Designing a minibinder against a Paenibacillus DinB family protein

The starting design is an 87-residue, three-helix minibinder that lays its first helix against a DinB family protein from Paenibacillus.

Target sequence: MSAELEPLLVVFKEWVEFARSLQEQSEDIWNSSLEEGKWTIKDIVCHIMLWDKYFYEEAVHKMATGQPVALELGDFDEFNKQAMVYAKTISIQELVDKAVFYREAIISDIRTMPAHVIEQNSKDPSNKFNLTEYLHDFIWHDQHHINPIKDFLN

Starting design: NEEELEEIKRILAILFSAFRRLQVMAMMFGEDFDEEEKEEFKRLKKEADEEYKKLMELVKKNDPDEVTKELIKQVIEMYKEANSYFN

A model of the two together, with the target as the first chain:
């Protein structure tokens, strides 16, 4: 594992503790929207979890097991709509369990991945997936959602 | 010239990174973009547009090798895709 990624992984893992902390909140809170007409807290957690599942299965785990990463992306709006449908069917407990599982699986794969795999990924500018950029982008995305939720709860 | 050929390679790396990030933003935010998200997307897109313009001017004046020509072709396709997000 490249030592330069460890600070990013520490921040990236903060999602795990945040997701667990939300289990203490009532179902009414989970079903609340931060602004009228916007996603509920449950929708947001499901959105983040399903993107973690997608990038785990299609990018990070493939890198960790020596498989090529193609990232054949479909309709973004359809993916997000399916996340909203899924949020209505999954229990809060199962949702948090999955959110924790996929985030920890991503982190574990990156921590155990040989340094040369990470180095080769960063050296080819034309790669469809860049691991360091992914971590920066998803840390930014997490904070974009987490900060308003924290403000709502306080 | 040699300096401009190196500049082409630097700009290509910048553009690949910018277009990957724009794609991720479009994927993650979908229909639920707020004003902050829209401004960040616009900021990154504007920077990419400026670098793309520089690239096209340099390419007109130079004869890059075949590997670099293929990368230029890929960046042109990514630019077309990026122009389809949000306008």
């Amino acid at each position: 594992m490249s030592a330069e990624l460890e600070p990013l992984l520490v921040v990236f893992k903060e999602w795990v503790e945040f997701a667990r902390s939300l289990q203490e909140q009532s179902e009414d809170i989970w079903n609340s929207s931060l602004e009228e007409g916007k996603w509920t807290i449950k929708d947001i957690v499901c959105h983040i979890m399903l993107w973690d599942k997608y990038f785990y299965e299609e990018a990070v785990h493939k890198m960790a097991t020596g498989q090529p990463v193609a990232l054949e992306l479909g309709d973004f709006d359809e993916f997000n709509k399916q996340a909203m449908v899924y949020a209505k069917t999954i229990s809060i407990q199962e949702l948090v369990d999955k959110a924790v599982f996929y985030r920890e699986a991503i982190i574990s794969d990156i921590r155990t991945m040989p340094a040369h795999v990470i180095e080769q990924n960063s050296k080819d500018p034309s790669n469809k997936f860049n691991l360091t950029e992914y971590l920066h982008d998803f840390i930014w995305h997490d904070q974009h959602h987490i900060n308003p939720i924290k403000d709502f709860l306080n | 010239n040699e300096e401009e050929l190196e500049e082409i390679k630097r700009i290509l790396a910048i553009l690949f990174s910018a277009f990957r990030r724009l794609q991720v933003m479009a994927m993650m935010f979908g229909e639920d973009f707020d004003e902050e998200e829209k401004e960040e997307f616009k900021r990154l897109k504007k920077e990419a547009d400026e670098e793309y313009k520089k690239l096209m001017e340099l390419v007109k004046k130079n004869d890059p090798d075949e590997v670099t020509k293929e990368l230029i072709k890929q960046v042109i396709e990514m630019y077309k895709e990026a122009n389809s997000y949000f306008n």

All structures and binding effects here are computed, not measured.

Binder Val24, Met27, Met28 and Phe29 meet an aromatic surface that includes target Trp51, Phe55, Phe76, Phe138 and Trp140. Binder Arg20 and Arg21 form salt bridges with target Glu133 and Asp137, respectively, while binder Phe16 rests on a target loop at Pro125 and Ser126. Each variant is made from and compared with the incumbent, the best design so far.

1. The A13I/D32F variant is predicted to bind about as well as the start, which remains the incumbent. Binder Ile13 leans on target Pro125, which alanine only grazed. Binder Phe32 keeps the contact with target Trp39 but gives up the salt bridge to Lys38, so gain and loss may cancel.

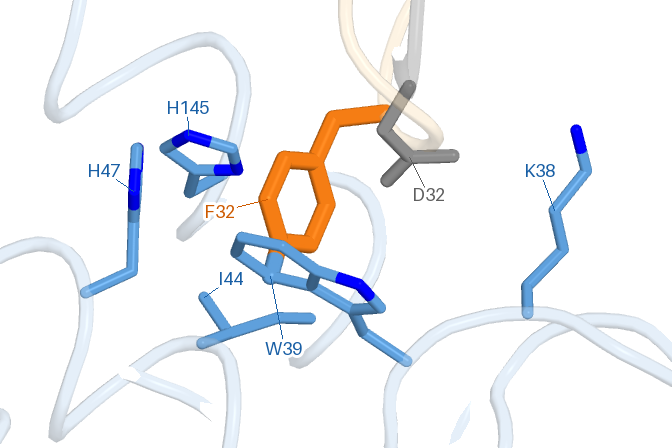
D32F, with the old side chain gray, the new one orange, and target residues including Lys38 and Trp39 blue. Throughout, dashed lines are the polar contacts of just the one model drawn; the text counts only contacts that most of the models share.

2. Introduced into the binder, M27Y/E37Q severely compromises predicted affinity and is dropped. Binder Met27 lay among target Trp51, Phe55, Leu73 and Phe76, and binder Glu37 hydrogen-bonded to target His144. The variant cannot be placed reliably, so crowding by the rigid tyrosine is only a possibility.

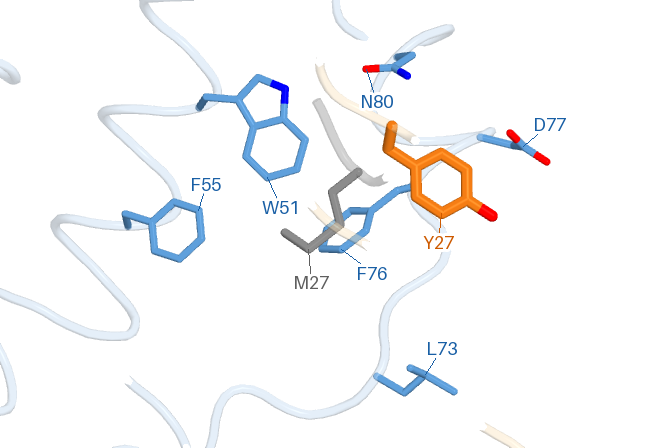
M27Y among target Trp51, Phe55, Leu73 and Phe76.

3. Think of S17D/Q23A as a predicted downgrade; the incumbent stays. Binder Ser17 hydrogen-bonded to target Glu133, and binder Gln23 lay against target Leu73 and Phe76. The new arrangement is uncertain, but aspartate could repel the glutamate, and alanine offers less packing surface.

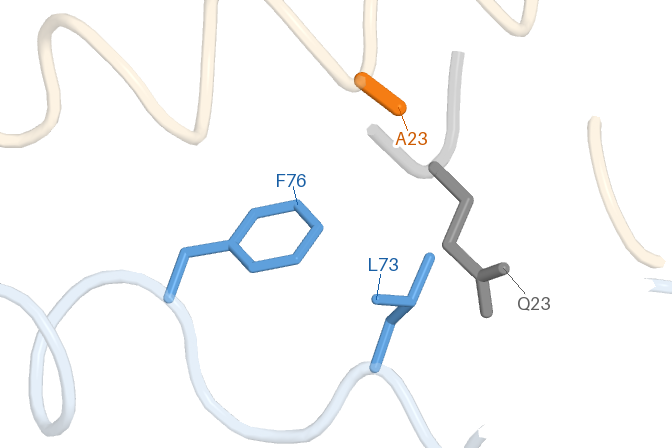
Q23A beside target Leu73 and Phe76.

4. The D34S/Y85F variant is expected to bind about equally well and is not kept. Binder Asp34 and Tyr85 only brushed target His144 and Phe76, respectively, and neither replacement makes a lasting contact. Apparently little is at stake in this version of the interface.

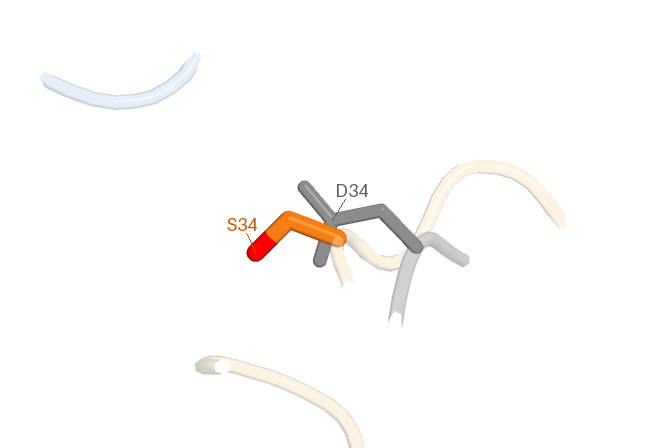
D34S, with the old binder overlaid on the new pose and no target residue near enough to draw.

5. Introduced into the binder, N83L conserves predicted affinity, and the incumbent stands. Neither asparagine nor leucine engages the target steadily from this spot on the third helix, which probably explains the indifference.

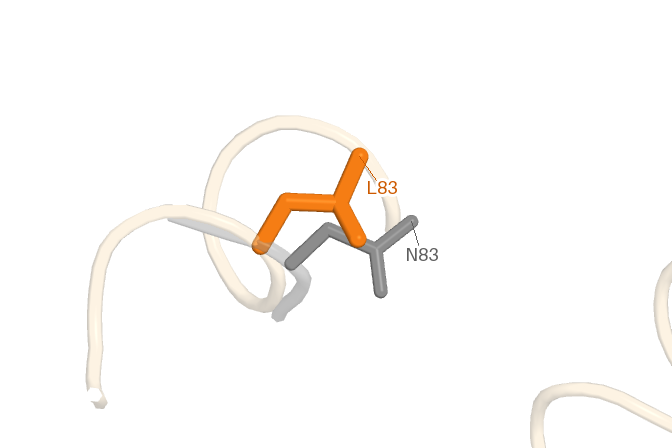
N83L, with no target residue near enough to draw.

6. Think of R20T/M28H as a large predicted downgrade, which is discarded. Binder Arg20 paired with target Glu133 and hydrogen-bonded to the backbone of Pro125 and Asn127, while binder Met28 lay against target Phe138 and His141. No dependable placement emerges. Threonine lacks arginine's reach and charge, and histidine is more polar than methionine, so either could be responsible.

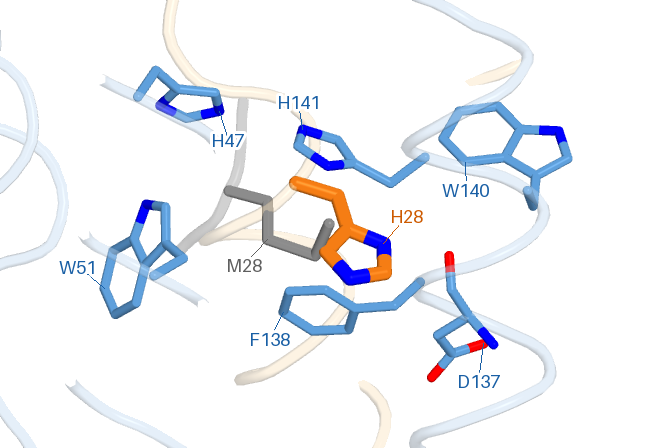
M28H near target His47, Trp51, Phe138 and His141.

7. The V24M/E31S variant is predicted to bind better and becomes the incumbent. Binder Val24 reached only target Phe138, whereas the longer methionine also reaches Phe55, Tyr134 and Asp137. Binder Ser31 gives up a salt bridge to target Lys81 but replaces a like-charge approach to Asp77 with hydrogen bonding. Fuller packing and relieved repulsion may both contribute.

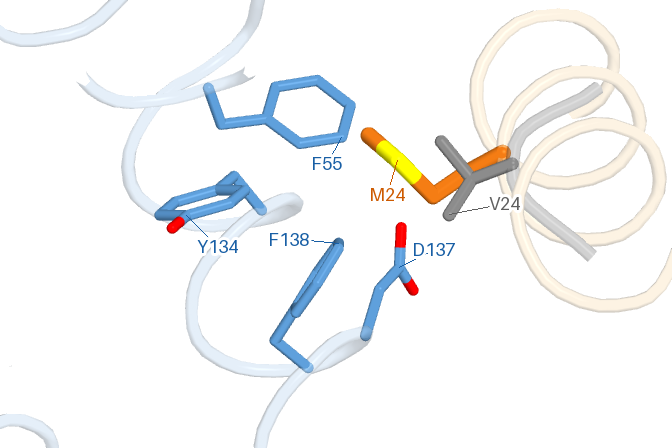
V24M among target Phe55, Tyr134, Asp137 and Phe138.

8. Introduced alone, M28L improves predicted affinity and is carried forward. Binder Leu28 retains the backbone hydrogen bond to target His47 and the contacts with Phe138 and His141, while trading Asp137 for Trp51. Binder Ser31 loses its backbone bond to target Asp77, but branched, nonpolar leucine seems to fit this aromatic pocket well enough to compensate.

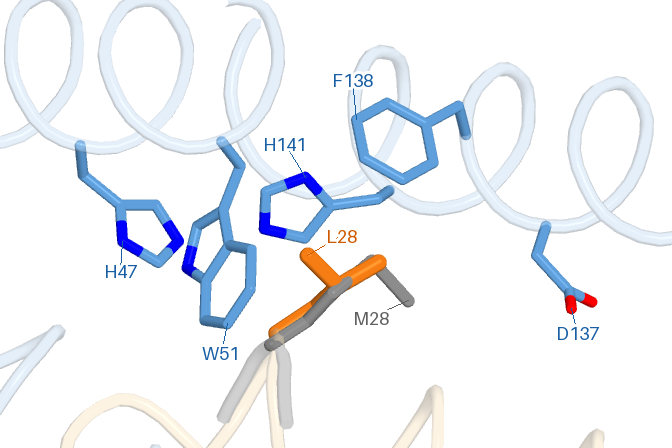
M28L among target His47, Trp51, Asp137, Phe138 and His141.

9. Think of Q23A/F29N as a downgrade to modelled binding; neither substitution stays. Binder Gln23 rested on target Leu73, and binder Phe29 on target Trp140, His141 and His144. Their smaller replacements only skim the surface, suggesting that lost packing is the cost. Q23A has now featured in two setbacks, though never alone.

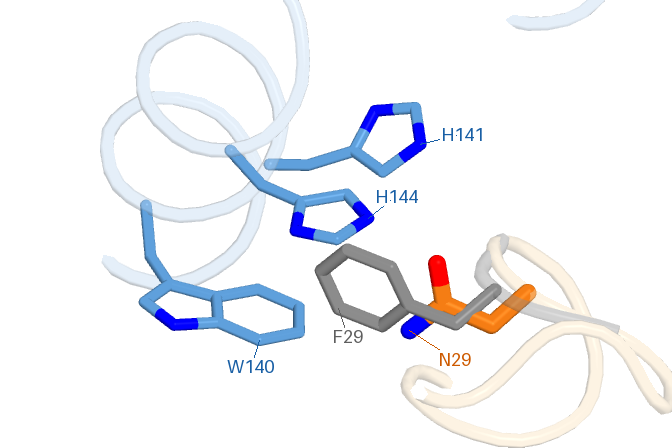
F29N beside target Trp140, His141 and His144.

10. The R21F/E40Q variant is predicted to bind far worse and is set aside. Binder Phe21 still touches target Asp137 and Trp140 but cannot form arginine's salt bridge, while binder Gln40 gains contact with that tryptophan. Leaving the aspartate beside a nonpolar ring is the likelier cause, although the substitutions are not separated.

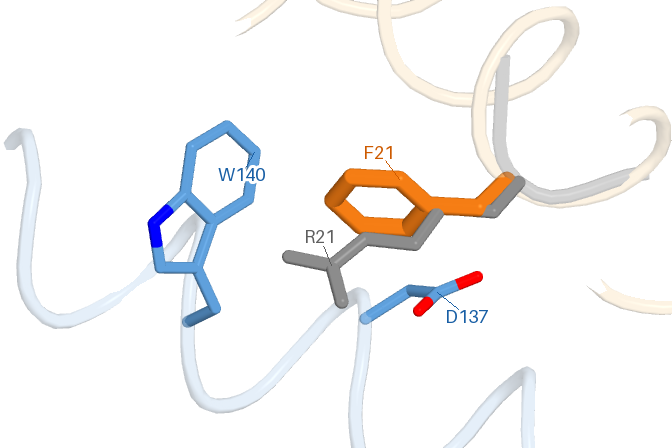
R21F beside target Asp137 and Trp140.

11. Introduced into the binder, M25I/M78R improves computed affinity and gives a new incumbent. Binder Ile25 sits against target Trp140, as methionine did. On the third helix, binder Met78 had no stable contact, but arginine hydrogen-bonds to the backbone of target Ser126 and Asn127 and lies along Lys128. A long hydrogen-bond donor plausibly suits this loop, though isoleucine may also help.

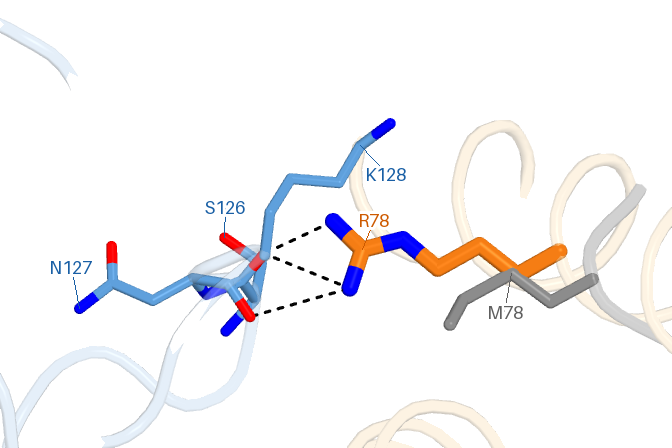
M78R beside target Ser126, Asn127 and Lys128.

12. Think of E37A/L71Y as a predicted upgrade, with both substitutions retained. Binder Leu71 hardly reached target Ser126; tyrosine covers Pro125 and Ser126 and hydrogen-bonds to Asp124. Binder Ala37 gives up glutamate's packing against target Trp140 and His144 and its hydrogen bond to the histidine, which binder Asp34 and Glu36 now engage. The gain may come from the loop contacts, this rearrangement, or both.

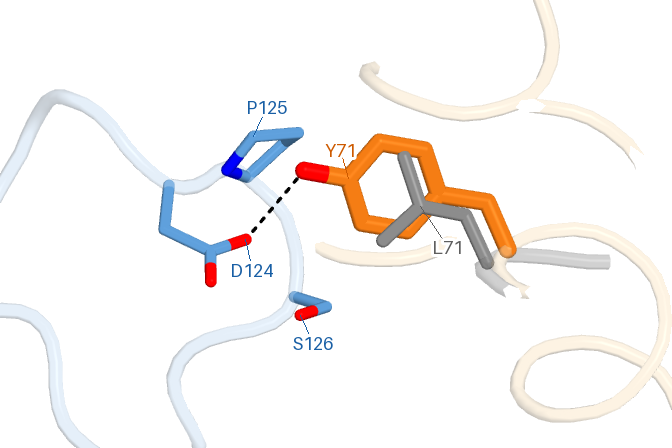
L71Y beside target Asp124, Pro125 and Ser126.

13. The R20L/A37P variant is expected to bind far worse, so the incumbent holds. Binder Leu20 keeps contact with target Lys128 but loses the Glu133 salt bridge and the bonds to the loop backbone. Binder Pro37 gains contact with target His144, yet proline may also disturb the binder's second helix.

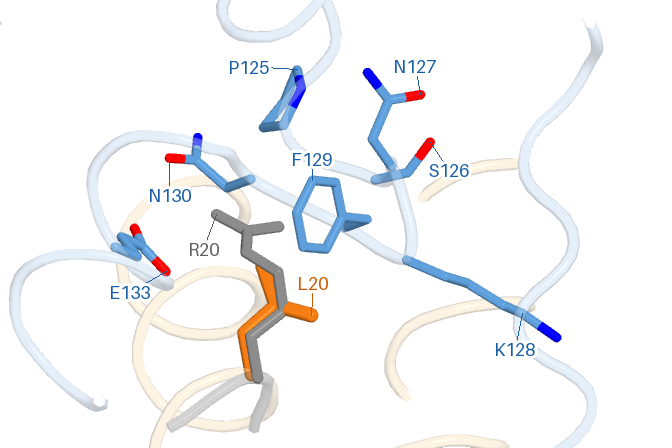
R20L near target Pro125, Asn127, Lys128 and Glu133.

14. Introduced into the binder, A37L/Q74W sharply reduces predicted affinity and is rejected. Binder Leu37 gains packing against target Trp140 and His144, while binder Trp74 touches target Ser126 without glutamine's hydrogen bond. Elsewhere, binder Arg20 and Met24 lose contact with target Lys128 and Tyr134, respectively. The added bulk may shift the binder out of its fit.

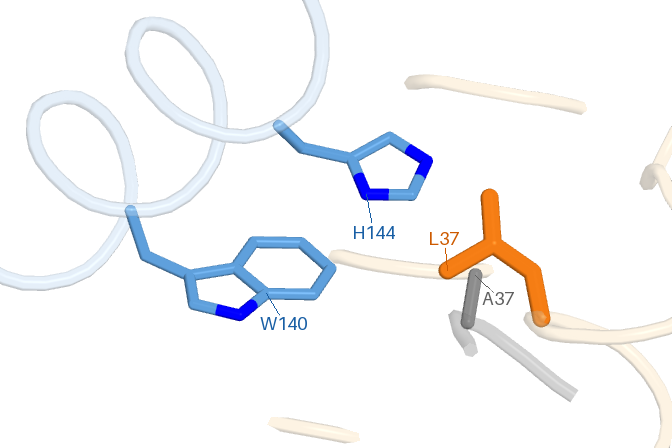
A37L beside target Trp140 and His144.

15. Think of R20F/A26G as a large downgrade to computed binding; it is not adopted. Binder Phe20 spreads over target Lys128, Phe129, Asn130, Glu133 and Tyr134, but supplies neither arginine's charge nor its hydrogen bonds. Binder Gly26 nearly loses alanine's contact with target Phe76 and may loosen the helix. Touching more residues need not pay.

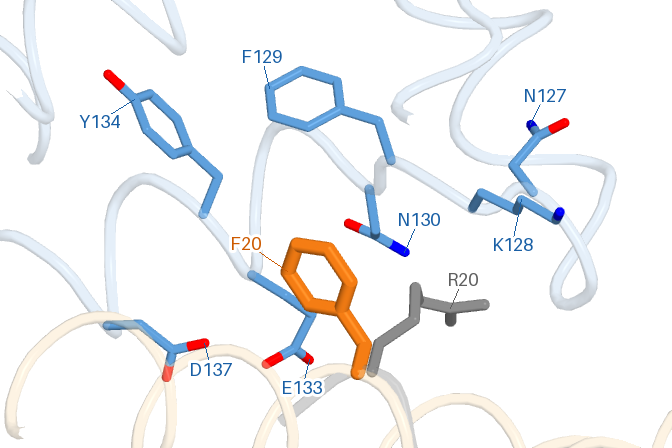
R20F near target Lys128, Phe129, Glu133 and Tyr134.

16. The F16H/R20H variant is predicted to bind far worse and is dropped. Binder His16 only grazes the target loop on which phenylalanine rested. Binder His20 meets target Glu133 and Tyr134 and hydrogen-bonds to Asp137, but arginine's salt bridge and backbone bonds are gone. Both substitutions probably weaken the hold on the loop.

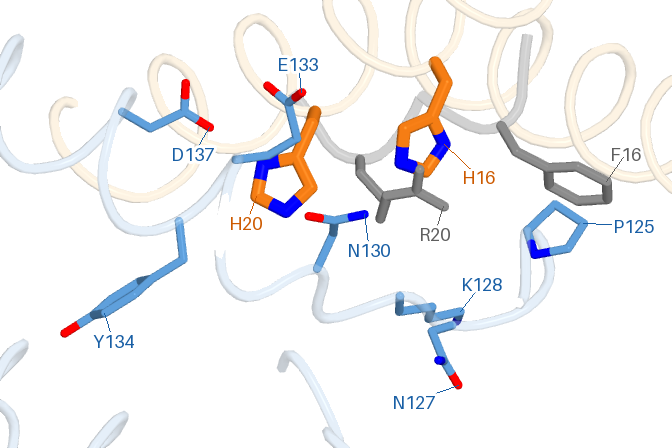
F16H/R20H near target Pro125, Glu133, Tyr134 and Asp137.

17. Introduced into the binder, F16L/R20E greatly compromises predicted affinity, leaving the incumbent in place. Binder Leu16 scarcely reaches target Pro125, and binder Glu20 puts a negative charge beside target Glu133, presumably turning attraction into repulsion. Binder Tyr71 and Arg78 also lose their hydrogen bonds to the target loop.

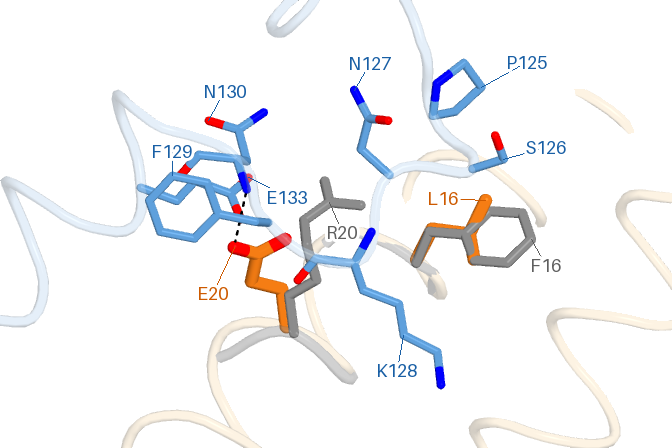
F16L/R20E near target Pro125, Ser126 and Glu133.

The best design is variant 12, which carries V24M/M25I/M28L/E31S/E37A/L71Y/M78R. It is predicted to bind far better than the start, and its interface is modelled with confidence.

Final design: NEEELEEIKRILAILFSAFRRLQMIAMLFGSDFDEEAKEEFKRLKKEADEEYKKLMELVKKNDPDEVTKEYIKQVIERYKEANSYFN

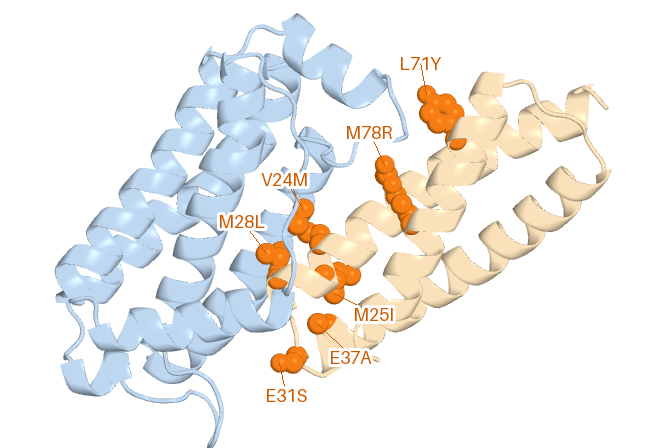
The final complex, with the target pale blue, the binder pale orange, and side chains that differ from the start as orange spheres.

Against this target, the predictions favor a nonpolar helix face on the aromatic surface: binder Met24, Ile25, Met27, Leu28 and Phe29. Among the gains, only leucine at 28 is demonstrated in isolation. Beside that face, they favor binder Arg20 and Arg21 opposite target Glu133 and Asp137. Every variant replacing Arg20 fares far worse, always with a second substitution, suggesting that its reach, charge and hydrogen bonding are hard to replace.

Around the target loop from Asp124 to Lys128, the predictions favor aromatic rings at binder positions 16 and 71, with hydrogen bonds from Tyr71, Gln74 and Arg78. Small side chains appear to suit binder positions 31 and 37. They disfavor acidic groups beside target Glu133 or Asp77, trimming side chains that cover the aromatic surface, and exchanging salt bridges or hydrogen bonds at binder positions 20, 21 and 74 for nonpolar bulk.